Student: Which surface of the target does this binder cover?

Tutor: A patch made mostly of loops, where aromatic and other nonpolar side chains lie among charged ones. The target is a dinitrogenase iron-molybdenum cofactor biosynthesis domain-containing protein from a Deltaproteobacteria bacterium.

Student: Here is the target sequence: MKIAIPTFGPRVSPRFDCAPCLLLFTLENGKVVGSENFSLQSWDRLQRLEKLKELGVHTLICGAIDGHSAQVLEDSRVRVISWVAGEAGEALRRFLEGRLRSGAELCPPCRRGRRRAGNCCGQKKSNRGGSP

And the starting minibinder, 63 residues long: QASINFTAEELLYFSKGAFKYFSKNQLRLILRNAKRVRAKEPNARIKKELFNFIKKIKKILKQ

Co-folded model of the target and the binder:
Amino acid sequence: MKIAIPTFGPRVSPRFDCAPCLLLFTLENGKVVGSENFSLQSWDRLQRLEKLKELGVHTLICGAIDGHSAQVLEDSRVRVISWVAGEAGEALRRFLEGRLRSGAELCPPCRRGRRRAGNCCGQKKSNRGGSP
Amino acid sequence: QASINFTAEELLYFSKGAFKYFSKNQLRLILRNAKRVRAKEPNARIKKELFNFIKKIKKILKQ
Repeated sequence: MKIAIPTFGPRVSPRFDCAPCLLLFTLENGKVVGSENFSLQSWDRLQRLEKLKELGVHTLICGAIDGHSAQVLEDSRVRVISWVAGEAGEALRRFLEGRLRSGAELCPPCRRGRRRAGNCCGQKKSNRGGSP
Repeated sequence: QASINFTAEELLYFSKGAFKYFSKNQLRLILRNAKRVRAKEPNARIKKELFNFIKKIKKILKQ
């Protein structure tokens, strides 16, 4: 299983679309068995999405992410945990403990009105419920 | 209730991109974060940049 974290120095990048670097963690049996670091500085948004697909990323842990990018990733069965702020290592630790959730309540299916079937519950658009 | 804790540098980096993809509630969380960080910011230049960022978000929220 592979976890990707777009980074800004030691921290989760505040935005997915222009993050300068990407940390990739490989997990086996719930344990980190490897990591790699990639520069993304010359890449546009489409190239970033393609790289995540090529790497076989299962989960993206990121800061702010635009709706189109989130939709593309979900359509490719990539789990998106978004609006995360803080140290990348802390974000990973919380994820491994099962305690990391999206901070800005951007559930990808949560839009005005009822989402298409199989999507987020009707109250996830509230910003009150996103904090761990 | 929910809070986002971006640093001053992260907020100014965030400000470089478009805001149209974010909901008003999400922008209100960013605004709250930016106000807290600006209040504690000792560097006058960064404090001014944060003020300008706050103004930009407020303008969008009025639309």

Where do the outcomes come from?

Tutor: The complexes are modelled and every binding outcome is predicted from them, with nothing measured.

Student: The first mutant changes the binder's F to W at position 6, Y to F at 13 and A to P at 18. What happens?

Tutor: Originally, F6 touches target P14 and A85, and A18's backbone hydrogen-bonds to target R15. Y13, in helix 1, lies against target F8, P14, C18 and P20, hydrogen-bonding to C18's backbone. Computed binding goes up sharply, making this the parent sequence, which further mutants build on. The pose shifts: W6 also reaches target W83, F13 loses only the hydrogen bond, and P18 keeps its own. A broader ring and a stiffer loop may help, but the credit can't be divided.

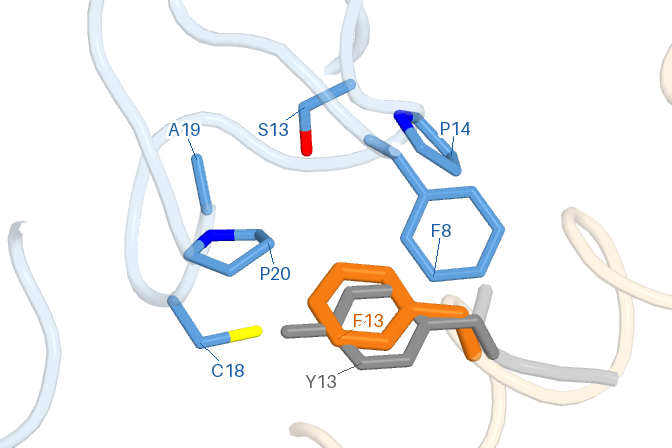
Y to F at binder position 13 near target F8, P14, C18 and P20, with the old side chain gray, the new orange and target residues blue. Each close-up shows one of several predicted models, with close polar atoms joined by dashes; some don't hold up in repeat predictions, and the text doesn't count them.

Student: What about F back to Y at position 13, plus Y to H at 21, where the binder's loop meets target D66?

Tutor: Computed binding goes down. Y13 regains its hydrogen bond and H21 still touches D66. The hydroxyl may suit that nonpolar patch poorly, though either mutation could be responsible.

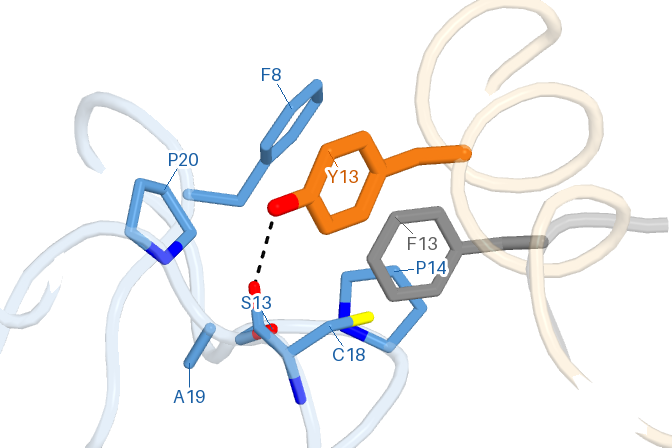
F to Y at position 13, near target F8, P14, C18 and P20.

Student: And F to M at position 14 with Y to M at 21?

Tutor: F14, in helix 1, contacts target R15 and A64, while Y21 rests against D66. By the model, this mutant is more likely to bind, so it becomes the parent sequence. M14 trades A64 for target P14, keeping a backbone hydrogen bond to R15, and M21 stays on D66. Binder F22 now reaches D66 too, and binder L29 reaches W83. Flexible methionines may let their neighbours settle closer.

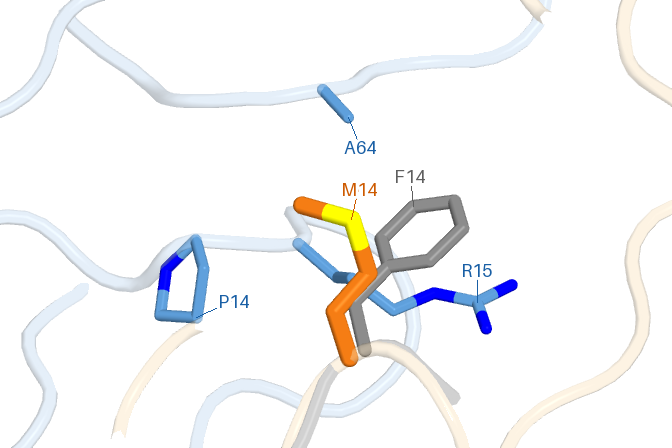
F to M at position 14, beside target P14, R15 and A64.

Student: That leucine touches target W83 from helix 2. What does L to V at position 29 do?

Tutor: It lowers computed binding. Valine still meets W83 but, being shorter, probably covers the ring less well.

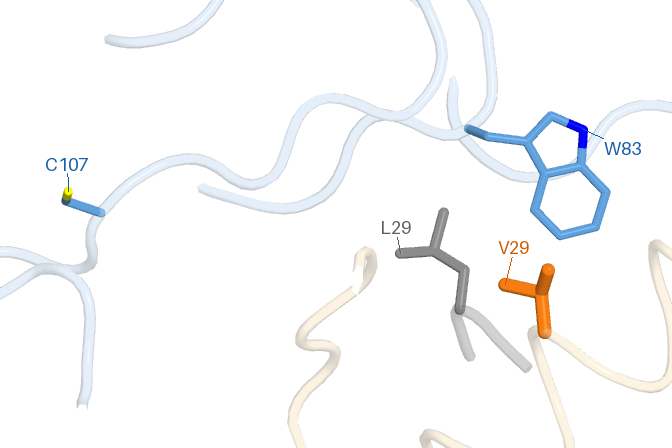
L to V at position 29, with target W83 and C107.

Student: How about F to E at position 13, Q to L at 26 and R to D at 38?

Tutor: F13 sits against target F8, P14 and C18. In helix 2, Q26 touches W83 and R38 has no stable target contact. Computed binding drops steeply. The binder shifts, E13 loses C18, L26 adds A64, and binder W6 and I30 leave W83. A charge on the nonpolar patch is a plausible cause, but isn't tested alone.

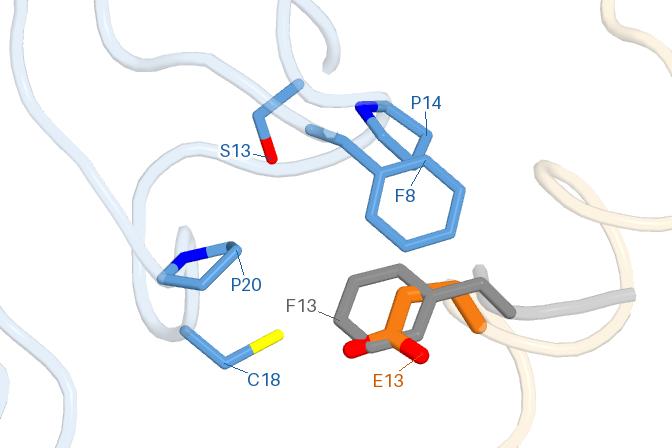
F to E at position 13, near target F8, P14 and C18.

Student: Suppose we change Q to N at position 1 and E to W at 10?

Tutor: Q1 makes no lasting contact, whereas E10, in helix 1, touches target F8, R11 and P14 and forms a salt bridge with R11. The model finds this mutant far less likely to bind and cannot place it reliably. Trading the salt bridge for a bulky ring may be why.

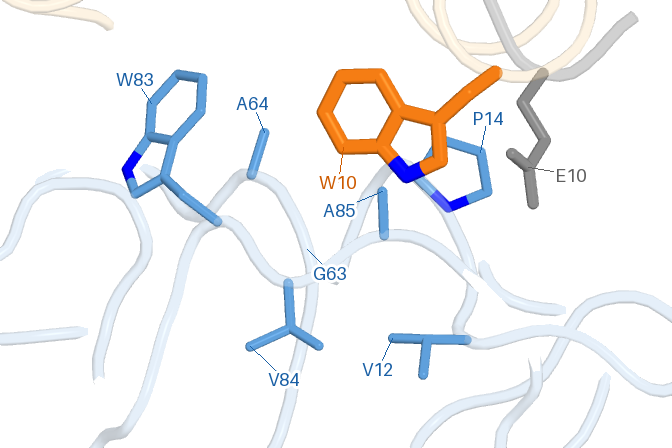
E to W at position 10, with target V12, P14 and W83.

Student: What of Q to E at position 1 and N to V at 25, in helix 2? Neither original residue consistently touches the target.

Tutor: Computed binding falls. The replacements don't engage the target either, so contacts leave this unexplained.

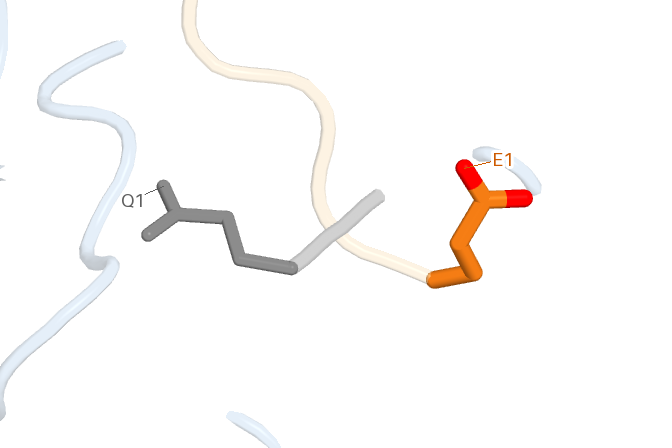
Q to E at position 1, with no target residue close enough to draw.

Student: And Q to V at position 1, F to L at 13 and M to R at 21?

Tutor: Of those, F13 covers the patch around target F8, and M21 touches D66. Computed binding goes far down. V1 stays free, and L13 keeps the same partners without an aromatic ring. R21 touches D66 but comes near target R45. Charge repulsion and the missing ring could both contribute.

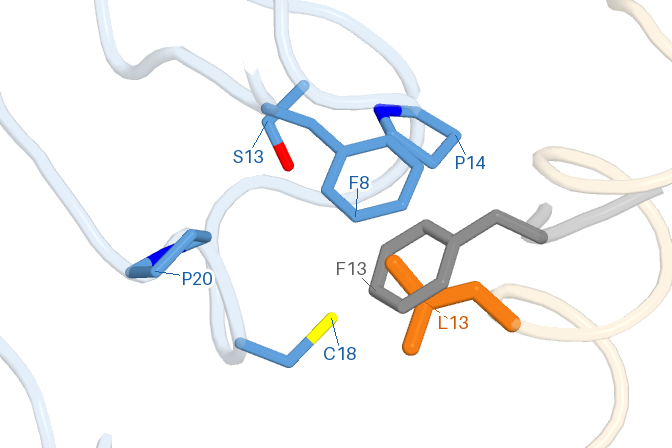
F to L at position 13, near target F8, P14 and C18.

Student: What if the only mutation is E to K at position 10, the salt-bridge partner of target R11?

Tutor: Binding becomes much less likely by the model, and no trustworthy pose emerges. Lysine presumably repels R11. Together with the tryptophan mutant, this suggests the negative charge matters.

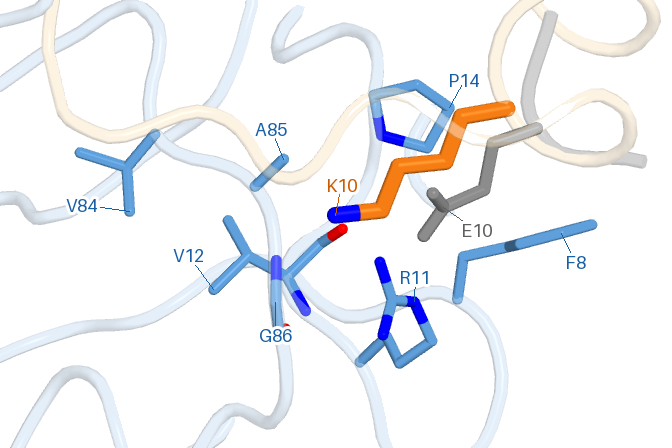
E to K at position 10, with target F8, R11 and P14.

Student: Binder G17, in a loop, just grazes target R15. How does G to Y at position 17 fare?

Tutor: Computed binding goes up, and this becomes the parent sequence. Y17 hydrogen-bonds to R15 through its backbone and leans on target C18. Its ring probably covers surface that glycine leaves open.

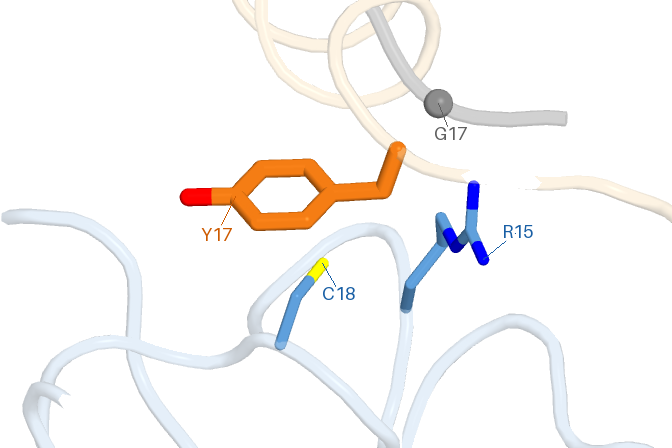
G to Y at position 17, beside target R15 and C18.

Student: What about S to P at position 3 with M to I at 21?

Tutor: S3, in the opening loop, brushes target G103, and M21 touches D66. Computed binding is essentially unchanged, so the parent sequence stays. P3 has no stable contact, while I21 adds target D17 and R45. Extra contacts need not bring a gain.

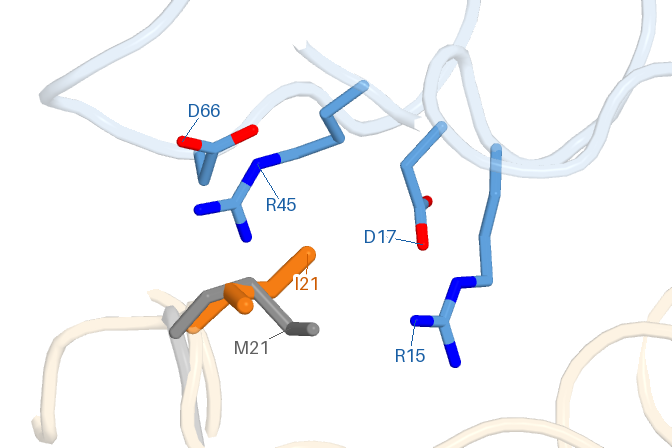
M to I at position 21, with target D17, R45 and D66.

Student: And E to L at position 9, F to K at 22 and Q to F at 26?

Tutor: E9, in helix 1, touches target F8. The loop residue F22 lies across target R15, A64, I65 and D66, and Q26 touches W83 and hydrogen-bonds to I65's backbone. Computed binding plunges, leaving the pose too uncertain to read. Lysine near R15 may be repelled, and phenylalanine cannot replace glutamine's side-chain hydrogen bonding, but no single cause is established.

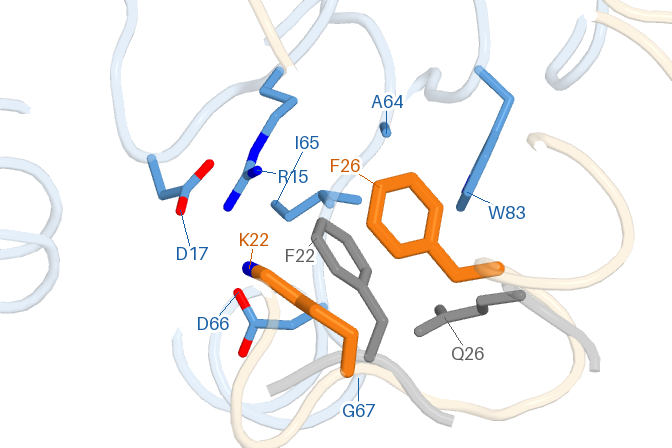
Q to F at position 26 and F to K at 22, with target R15, I65, D66 and W83.

Student: Does N to A at position 25 matter, given that asparagine has no regular partner on the target?

Tutor: Computed binding holds level. Alanine finds no partner either, which may be why.

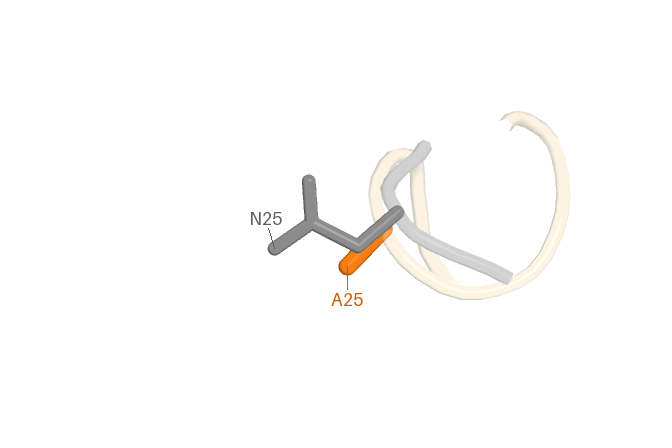
N to A at position 25, with no target residue in drawing range.

Student: Binder N5, in the opening loop, hydrogen-bonds to target R11 through its backbone. What about N to D at position 5?

Tutor: It is about as likely to bind, by the model. The bond persists, presumably because it doesn't depend on the side chain, and binder L29 picks up target L106.

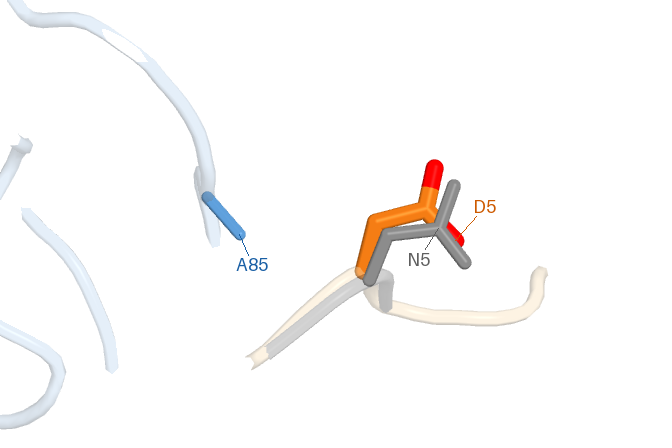
N to D at position 5, with target A85.

Student: And L to I at position 29, against target W83?

Tutor: Computed binding scarcely moves. Isoleucine keeps that contact and, unlike valine, matches leucine's size, so bulk seems to count here.

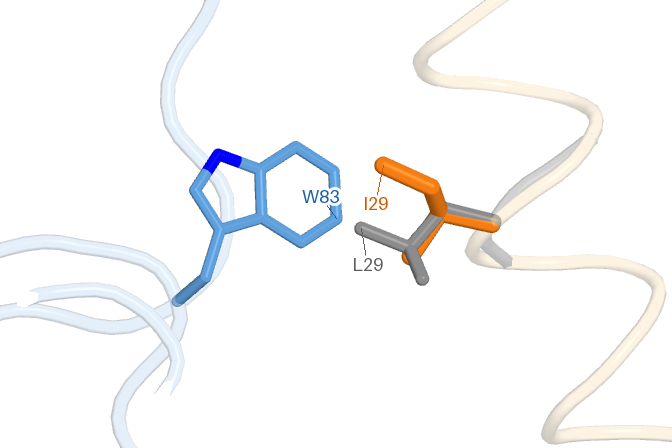
L to I at position 29, beside target W83.

Student: What does K to R at position 59 do? That lysine is in helix 3, off the interface.

Tutor: It leaves computed binding about the same. Binder N5 gains a contact with target E105, but the arginine preserves the charge and stays off the target, consistent with little effect.

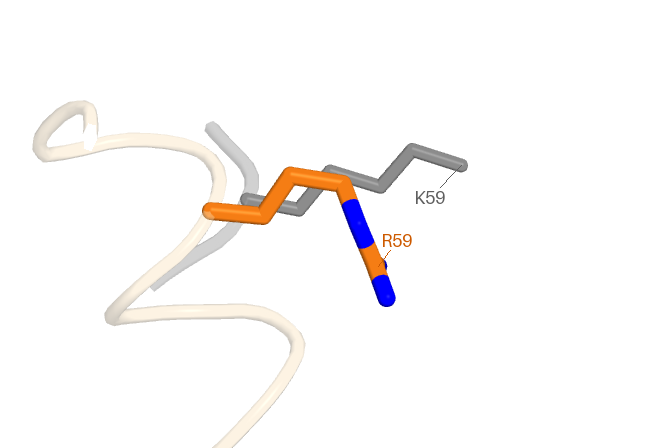
K to R at position 59, with no target residue near enough to show.

Student: How about I to P at position 4, in the opening loop, with L to I at 29? Both original residues touch target W83.

Tutor: Computed binding goes down. I29 keeps W83 and adds target A104 and E105, but P4 only skims W83, A85 and A104. Since the mutation at 29 is neutral alone, proline's looser packing is the likely cause.

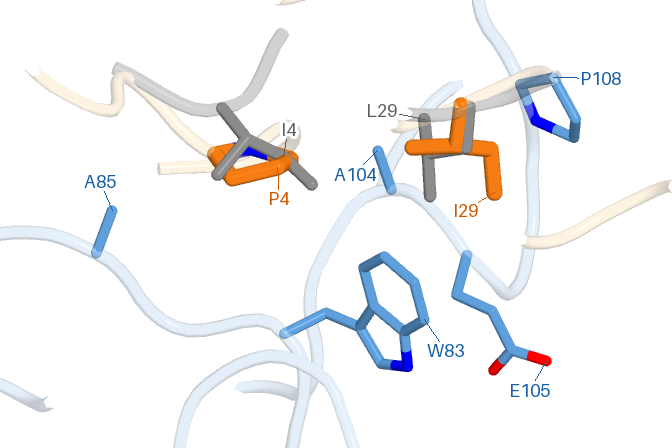
I to P at position 4 and L to I at 29, with target W83, A85, A104 and E105.

Student: Which design is best overall?

Tutor: The parent sequence carrying W6, F13, M14, Y17, P18 and M21. Its computed binding is far above the starting design's, and its interface is predicted with confidence: QASINWTAEELLFMSKYPFKMFSKNQLRLILRNAKRVRAKEPNARIKKELFNFIKKIKKILKQ

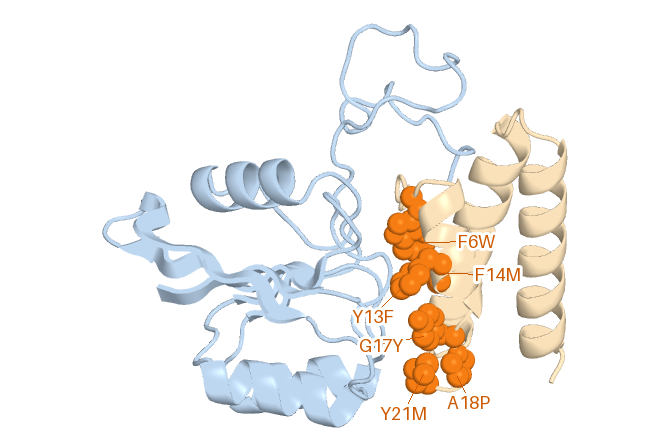
The final complex, with the target pale blue, the binder pale orange and side chains that differ from the start as orange spheres.

Student: So what does this target want from a binder?

Tutor: The predictions favor glutamate at binder position 10 to pair with target R11, and tyrosine at 17 against target C18. Around target W83 they favor substantial nonpolar side chains: the binder's I4, W6, I30 and leucine or isoleucine at 29. With less certainty, because these mutations come in combinations, they favor phenylalanine at 13 and 22, methionine at 14, proline at 18, methionine or isoleucine at 21, and glutamine at 26. The backbone at 14, 17 and 18 holds target R15 through hydrogen bonds.

They argue against lysine at 10 and a smaller side chain at 29, and probably against tryptophan at 10, proline at 4, negative charge at 13 and positive charge at 21 or 22, near the target's arginines.